Redesigning a minibinder for a fungal DNA-binding protein

The target is a DNA-binding protein from Dikarya, or possibly one domain of it.

Target sequence: MPASHSNEGSADQEQPSEFNELVNMTPNELRDWLQEEQSQSSGWSKNNESGETVGHESGRKIVDILESNPSKDASKYSDEDIDHMRRVVSYCKRHLAQEETAKQNTDSKSYRSLKNWGHDPLKE

Starting binder sequence: NEEDEGLPPEERRRRRLTRILVAIHDRLFAIVIELERLAKRSGGEIARRAKRIIKILDRIIEKILRVILRLNA

Structure prediction before any mutation:
Amino acid sequence: MPASHSNEGSADQEQPSEFNELVNMTPNELRDWLQEEQSQSSGWSKNNESGETVGHESGRKIVDILESNPSKDASKYSDEDIDHMRRVVSYCKRHLAQEETAKQNTDSKSYRSLKNWGHDPLKE
Amino acid sequence: NEEDEGLPPEERRRRRLTRILVAIHDRLFAIVIELERLAKRSGGEIARRAKRIIKILDRIIEKILRVILRLNA
């Protein structure tokens, strides 16, 4: 199937299609969330000289991906974008596989972590 | 760590196995992130080796994720 149109990807475009389904926050919503202290403190920060957590860094990359390709044209993602999009899909699928009231609880680590990775559990 | 209360023994074992696999997945995921950072700040052979290891770990992570999803289907 051609890559960039609305009918979602074939197998060769599965990662962008799944990313765009799982990342349900707009760039503005995610950017606003990333300014919150609870976003900035969520996750781990191993080997990060800035002290920024992995999840917060991921959110910034997601904002960049969304803003650099607002039409979600599968042919426009860089190799680096595709690699990060794969990470986001894996992260979200793993976290959503667990049952949760925790995901729906805005005070939970699960809620804060998923939002850093572009998924707002309250939006479904 | 979910509600295992009232579940048959097989279901409790399945949930325990899922939690173990999730923990392994998360550790490997974190290792991949650290290797990506190493590859970015390094050049030459160190970066190439890190990228090869990342590809291997990505396949393992994907297989573990599939098992997690199947156990919870």
């Amino acid at each position: 199937m051609p890559a960039s149109h609305s009918n979602e990807g074939s197998a060769d475009q599965e990662q962008p299609s799944e990313f765009n389904e799982l990342v349900n926050m707009t760039p503005n919503e995610l950017r606003d969330w990333l300014q919150e202290e609870q976003s900035q403190s969520s996750g781990w920060s191993k080997n990060n000289e800035s002290g920024e957590t992995v999840g917060h860094e991921s959110g910034r990359k997601i904002v960049d991906i969304l803003e650099s390709n607002p039409s979600k044209d599968a042919s426009k993602y860089s190799d680096e974008d595709i690699d990060h999009m794969r990470r986001v899909v894996s992260y979200c699928k793993r976290h959503l596989a667990q049952e949760e009231t925790a995901k729906q609880n805005t005070d939970s680590k699960s809620y804060r972590s998923l939002k850093n990775w572009g998924h707002d559990p309250l939006k479904e | 760590n979910e509600e295992d209360e009232g579940l048959p023994p097989e279901e409790r074992r399945r949930r325990r196995l899922t939690r173990i696999l999730v923990a392994i997945h998360d550790r490997l995921f974190a290792i991949v992130i650290e290797l990506e950072r190493l590859a970015k700040r390094s050049g030459g052979e160190i970066a190439r080796r890190a990228k090869r290891i990342i590809k291997i770990l990505d396949r393992i992570i994907e297989k573990i994720l599939r098992v997690i999803l199947r156990l919870n289907a």

Every structure and outcome here is a computed prediction, with no binding measurements behind it.

Round 1. Q: What happens when the starting binder takes Val22→Asp, Phe29→Trp and Glu62→Thr? A: It ranks far worse, and no reliable complex emerges. Originally, Val22 lies against target Arg94, Phe29 sits among target Trp44, Arg87, Tyr91 and Trp117, and Glu62 has no stable partner. Tryptophan may be too large for that aromatic pocket, though the changes cannot be judged separately.

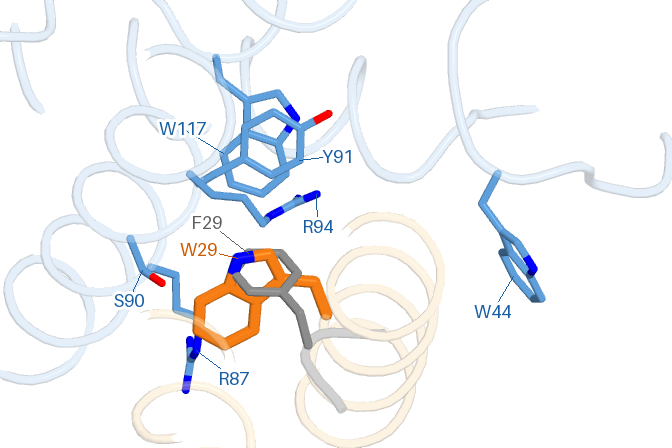
Phe29→Trp among target Trp44, Arg87, Tyr91 and Trp117, with the old side chain gray, the new one orange and target residues blue. Throughout, dashed lines are the polar contacts of just the one model drawn; the text counts only contacts that most of the models share.

Round 2. Q: How does the starting design respond to Glu2→Lys, Phe29→Tyr and Glu34→Ser? A: The modelled interface deteriorates. Tyr29 keeps target Arg87 and Trp117 but loses Trp44 and Tyr91, suggesting that its hydroxyl fits poorly. Ser34 gives up target Lys46 and only grazes Asn47. Loop position 2 stays unengaged, although neighbouring Glu3 gains contacts with target Glu100 and Thr101.

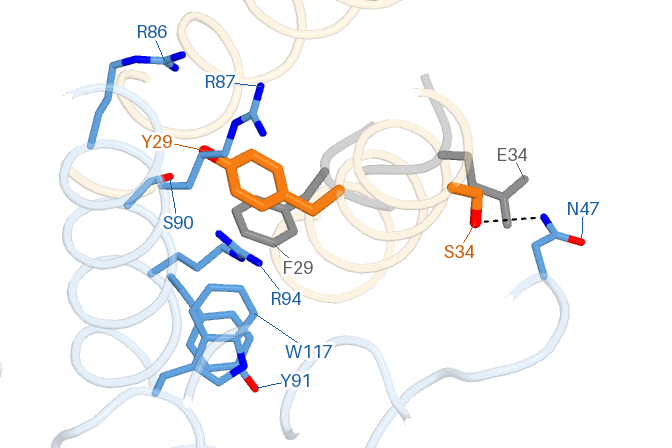
Phe29→Tyr and Glu34→Ser, with target Asn47, Arg87, Tyr91 and Trp117.

Round 3. Q: What do Ala30→Trp and Leu65→Trp do? A: They are predicted to impair binding severely, leaving the binder's placement uncertain. Ala30, on the first helix, normally meets target Trp44, while Leu65, on the second, rests against target Ser90, Lys93 and Arg94. Either site may lack room for an indole ring.

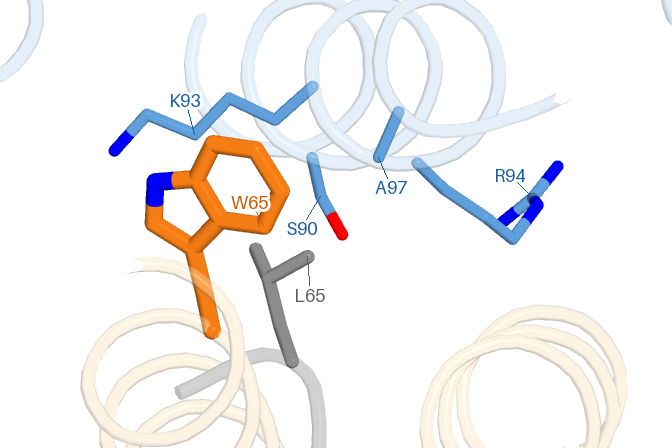
Leu65→Trp beside target Ser90, Lys93, Arg94 and Ala97.

Round 4. Q: What comes of replacing two charges through Arg37→Leu and Asp58→Leu? A: The variant ranks far worse. Arg37 loses its salt bridge to target Glu57, and Asp58 its bridge to target Arg87. Instead, Leu37 touches target Lys46, and Leu58 target Arg86 and Arg87. New bridges from binder Lys40 and Glu62 apparently cannot make up for placing hydrocarbon against such a charged surface.

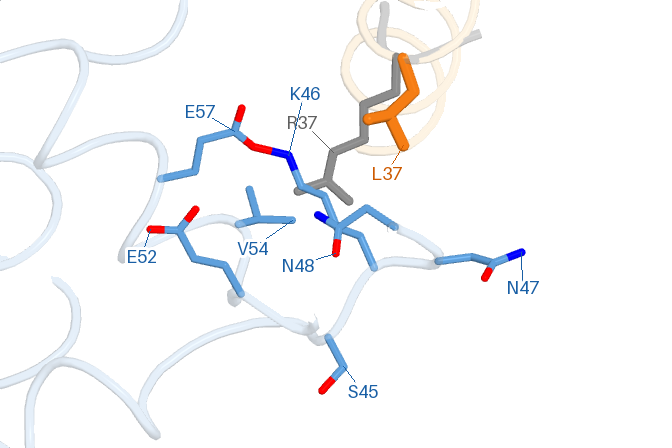
Arg37→Leu near target Lys46, Val54 and Glu57.

Round 5. Q: How do Val22→Met, Asp26→Ala and Val32→Phe fare? A: Together they are predicted to be very harmful, with no dependable docking. Alanine cannot keep Asp26's salt bridge to target Arg94, and larger side chains replace the valines lying against target Arg94 and Arg87. Lost charge pairing, crowding or both could be responsible.

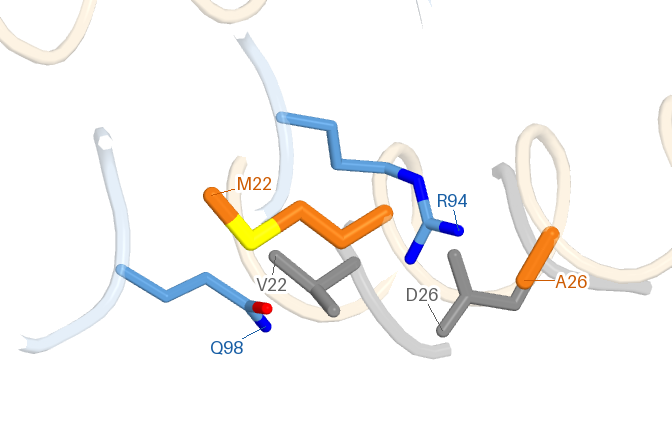
Val22→Met and Asp26→Ala, with target Arg94 and Gln98.

Round 6. Q: What is the effect of Phe29→Met with Glu62→Asp? A: The pair is predicted to impair binding. Like tyrosine, methionine holds on to target Arg87 and Trp117 but loses Trp44 and Tyr91. Binder His25 gains contacts with target Ser90 and Arg94. Since position 62 has no lasting contact either way, the likelier cause is the loss of a flat ring suited to its aromatic neighbours.

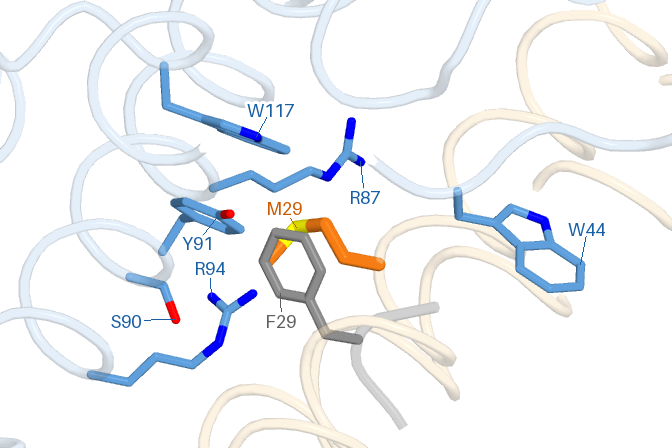
Phe29→Met among target Trp44, Arg87, Tyr91 and Trp117.

Round 7. Q: Where do Ala30→Trp, Arg37→Tyr and Leu65→Tyr leave the design? A: It ranks far worse and cannot be placed with confidence. Tyr37 lacks the charge that pairs with target Glu57, while positions 30 and 65 bring bulky rings to sites beside target Trp44 and Ser90, respectively. Any of these could disrupt the fit.

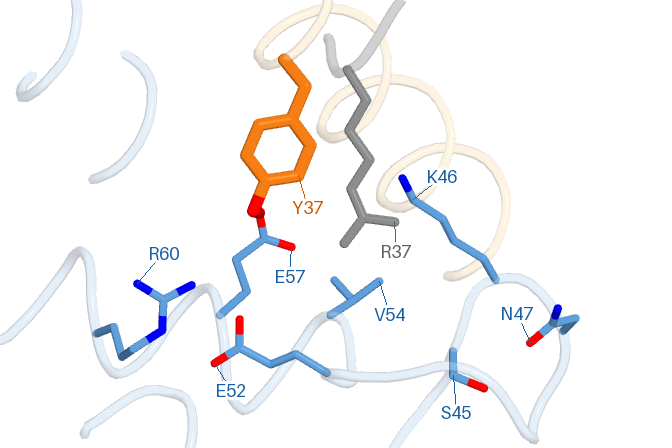
Arg37→Tyr near target Lys46, Val54, Glu57 and Arg60.

Round 8. Q: What follows from Val32→Tyr and Glu62→Asn? A: The modelled interface deteriorates sharply, and no trustworthy arrangement remains. Val32 leans on target Arg87 in the starting design, whereas Glu62 has no regular partner. Taken with the phenylalanine of round 5, this suggests that position 32 has little space for a ring.

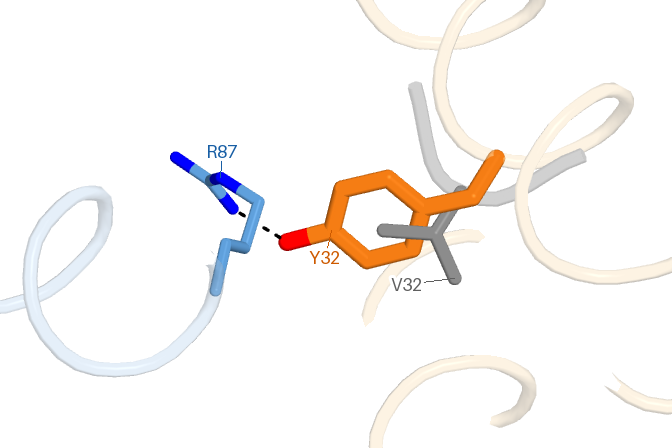
Val32→Tyr beside target Arg87.

Round 9. Q: How do Glu2→Arg and Asp58→Glu compare with the start? A: They are predicted to improve binding, and both enter the new running best. Where Asp58 bridges only to target Arg87, Glu58 pairs with both Arg86 and Arg87 and lies against the latter, plausibly thanks to its longer reach. Position 2 remains unengaged, although its charge reversal could also matter.

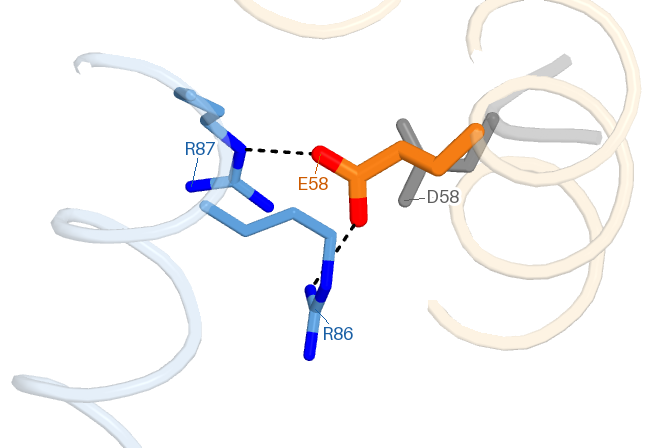
Asp58→Glu with target Arg86 and Arg87.

Round 10. Q: What do Glu34→Asp, Glu36→Ile and Leu69→Val do to this running best? A: The result ranks worse. Ile36 touches target Arg87 but cannot reproduce glutamate's salt bridges to Lys61 and Arg87. The shorter Asp34 loses a hydrogen bond to target Asn47, and Val69 loses faint contacts with target Lys93 and Ala97. Removing an acid from between two positive charges is a plausible cost.

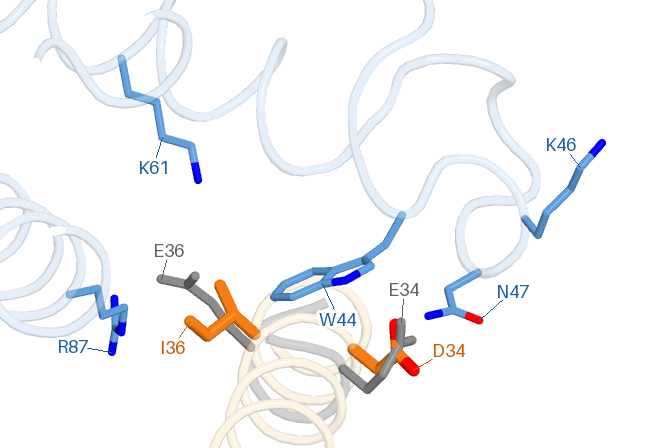
Glu36→Ile and Glu34→Asp, with target Lys46, Asn47, Lys61 and Arg87.

Round 11. Q: What about Val22→Tyr, Ile61→Ser and Leu65→Arg? A: These changes are predicted to be very harmful, and the binder finds no convincing position. In the running best, Val22 meets target Arg94 and Gln98, and Ile61 just brushes target Ser90. Arg65 would put a positive charge beside target Lys93 and Arg94, so repulsion is possible, as is crowding by Tyr22.

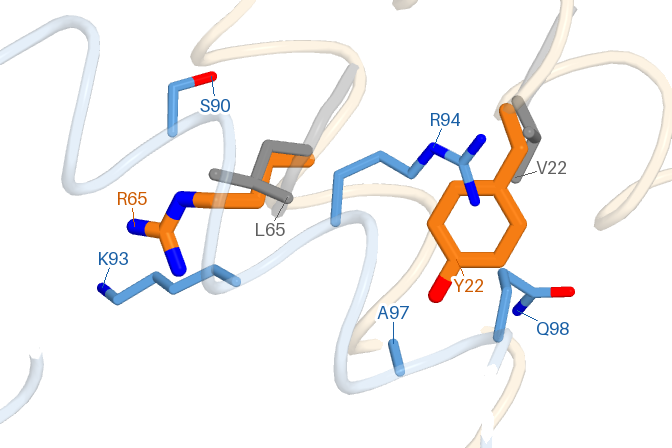
Val22→Tyr and Leu65→Arg laid onto the earlier design's pose, with target Ser90, Lys93, Arg94 and Gln98.

Round 12. Q: What results from Val22→Ser, Glu58→Asp and Asn72→Tyr? A: The modelled interface improves, and all three changes are carried forward. Ser22 stays against target Arg94 and hydrogen bonds to Gln98. Tyr72 rests on target Ala97 and Gln98, which asparagine scarcely reaches, and binder His25 and Ile68 gain contacts with target Arg94. Asp58 keeps the bridge to target Arg87 but loses Arg86 and sits near the like-charged Asp83, so the benefit probably comes from the other changes.

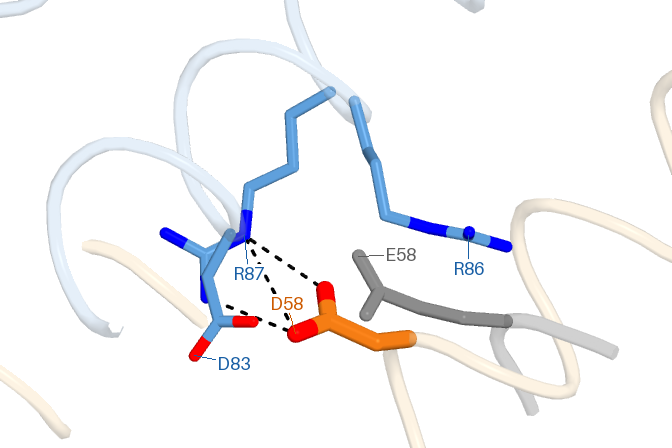
Glu58→Asp with target Asp83, Arg86 and Arg87.

Round 13. Q: How does the binder take Asp26→Asn, Lys55→Arg and Ile61→Lys? A: It ranks worse than the running best. Asn26 gains contact with target Trp44 but trades the salt bridge to Arg94 for a hydrogen bond. Lys61 skims target Arg87 and Ser90, and position 55 has no steady partner. Removing an acid and adding a base probably suits this positive patch poorly.

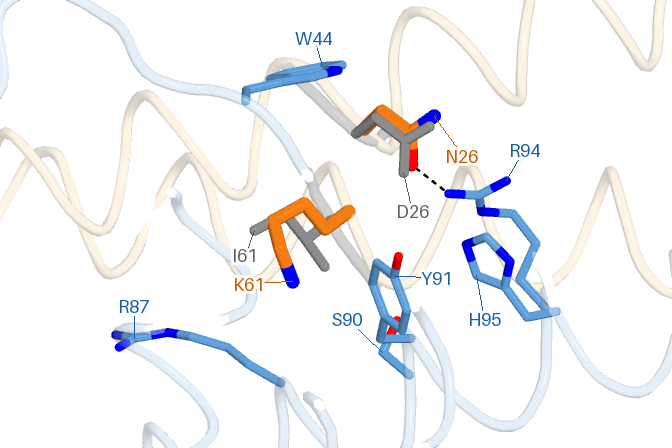
Asp26→Asn and Ile61→Lys, with target Trp44, Arg87, Ser90 and Arg94.

Round 14. Q: What is the outcome of Arg27→Ile and Tyr72→Phe? A: They are predicted to be harmless, ranking about the same, and are not kept. Ile27 loses a marginal contact with target Trp44. Phe72 retains target Gln98 but not Ala97, which suggests that the tyrosine hydroxyl contributes little.

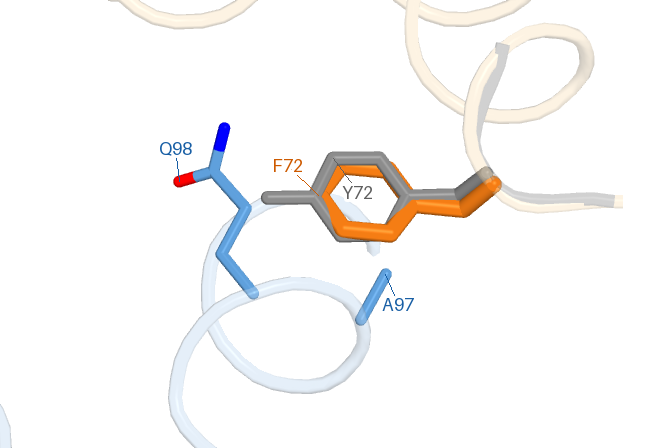
Tyr72→Phe beside target Ala97 and Gln98.

Round 15. Q: What happens with Asp26→Leu, Glu36→Arg and Leu65→Arg? A: The set is predicted to impair binding greatly, yielding no credible complex. It removes the acids that pair with target Arg94, Lys61 and Arg87, and introduces two arginines facing the same basic surface. Charge repulsion is a reasonable explanation, along with the loss of Leu65's packing.

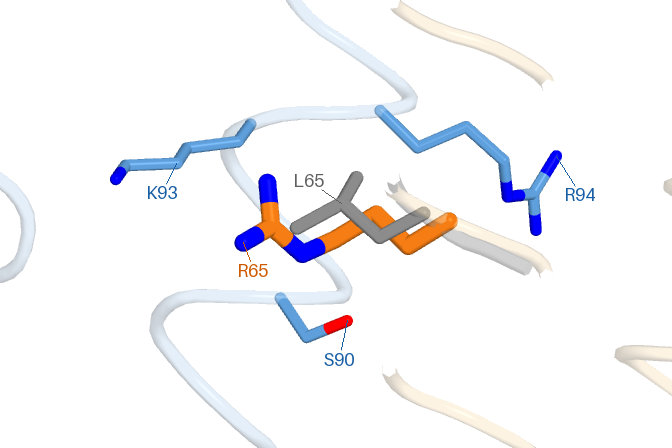
Leu65→Arg laid onto the earlier design's pose, with target Ser90, Lys93 and Arg94.

Round 16. Q: How do Asp58→Glu, Leu65→Thr and Ile68→Leu, all on the second helix, turn out? A: The modelled interface deteriorates markedly. Thr65 keeps target Ser90 but no longer reaches Lys93 or Arg94, and binder His25 loses its hold on target Ser90. Leu68 still meets target Arg94. Glu58 bridges to target Arg87 but, unlike in round 9, lies against Asp83 and misses Arg86. The shorter residue at 65 is a likely contributor, though it is not tested alone.

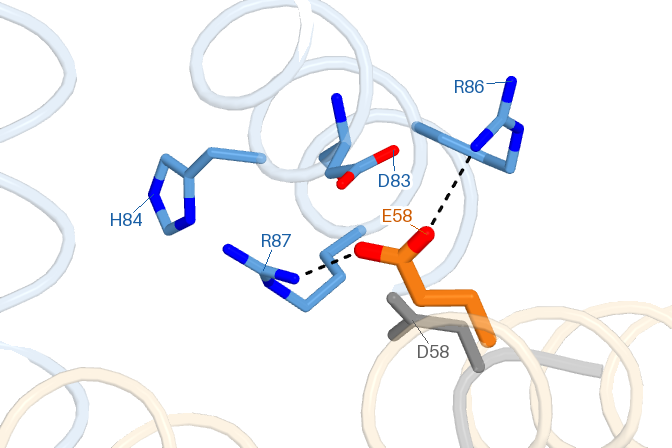
Asp58→Glu with target Asp83, His84, Arg86 and Arg87.

Round 17. Q: What do Arg27→Val and Asp58→Gln bring? A: The combination is predicted to be harmful. Neutral Gln58 hydrogen bonds to target Ser90 and the Arg86 backbone but forfeits the Arg87 salt bridge. Binder Lys55 and Glu62 form new bridges, while Ser22 and His25 lose contacts. Val27 drops the same light touch on target Trp44 that seems dispensable in round 14, which points toward position 58.

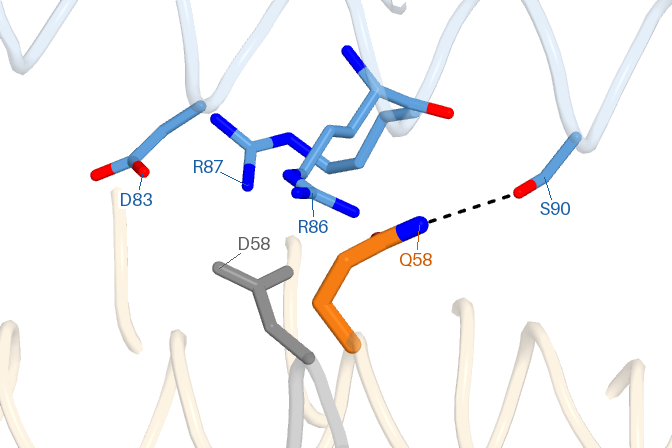
Asp58→Gln with target Asp83, Arg86, Arg87 and Ser90.

Round 18. Q: How do Arg2→Pro, His25→Gln and Ile33→Phe fare? A: They are predicted to be helpful and join the running best. Phe33 keeps isoleucine's contacts with target Val54 and Glu57 and extends to Ser58, Lys61 and His84, apparently filling unused space. Gln25 preserves the hydrogen bonds to target Ser90 and Arg94, and Pro2 has no stable contact. Binder Thr18 now reaches target Gln98, binder Phe29 adds target Val54, and Ser22's hydrogen bond shifts to target Arg94. The new ring is an appealing explanation, but its effect is not isolated.

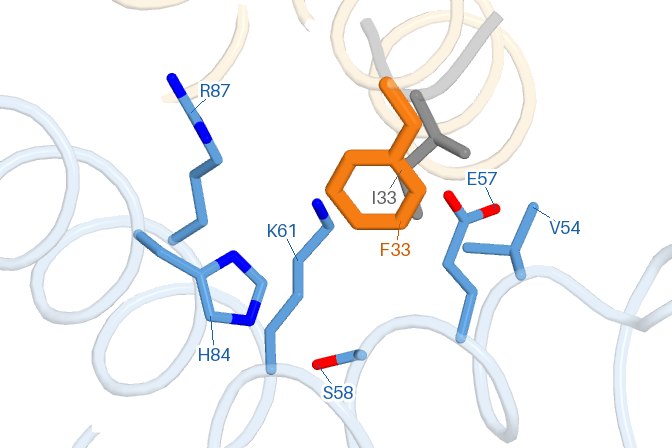
Ile33→Phe among target Val54, Glu57, Ser58, Lys61 and His84.

The round 18 design is the best overall and ranks far better than the start, with a confidently modelled interface. Its net changes are Glu2→Pro, Val22→Ser, His25→Gln, Ile33→Phe and Asn72→Tyr.

Final binder sequence: NPEDEGLPPEERRRRRLTRILSAIQDRLFAIVFELERLAKRSGGEIARRAKRIIKILDRIIEKILRVILRLYA

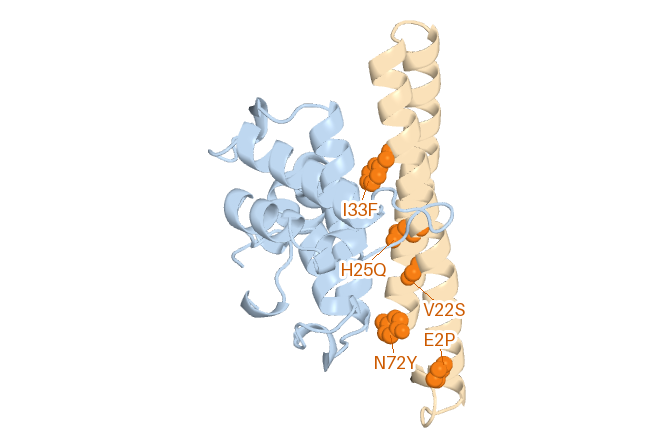
The whole final complex, with the target pale blue, the binder pale orange and side chains that differ from the start as orange spheres.

What does this target want from a binder? Because every round combines changes, preferences at single positions are inferences. The predictions favor a nonpolar centre on the first helix: phenylalanine at 29 against target Val54, Arg87, Tyr91 and Trp117, another at 33 reaching toward target His84, and small residues at 30 and 32. On the second helix, they favor leucine at 65 against target Ser90, Lys93 and Arg94, and an aromatic ring at 72 beside target Gln98.

Around that centre, the predictions favor complementary charges: Asp26 for target Arg94, Glu36 for target Lys61 and Arg87, either acid at 58 for target Arg87, and Arg37 for target Glu57. Polar side chains at 22 and 25 supply hydrogen bonds around target Ser90 and Arg94. The changes to avoid, on this evidence, are neutralizing those charges, adding positive ones opposite the target's basic helix, putting large rings at 30 or 32, and replacing Phe29 or Leu65.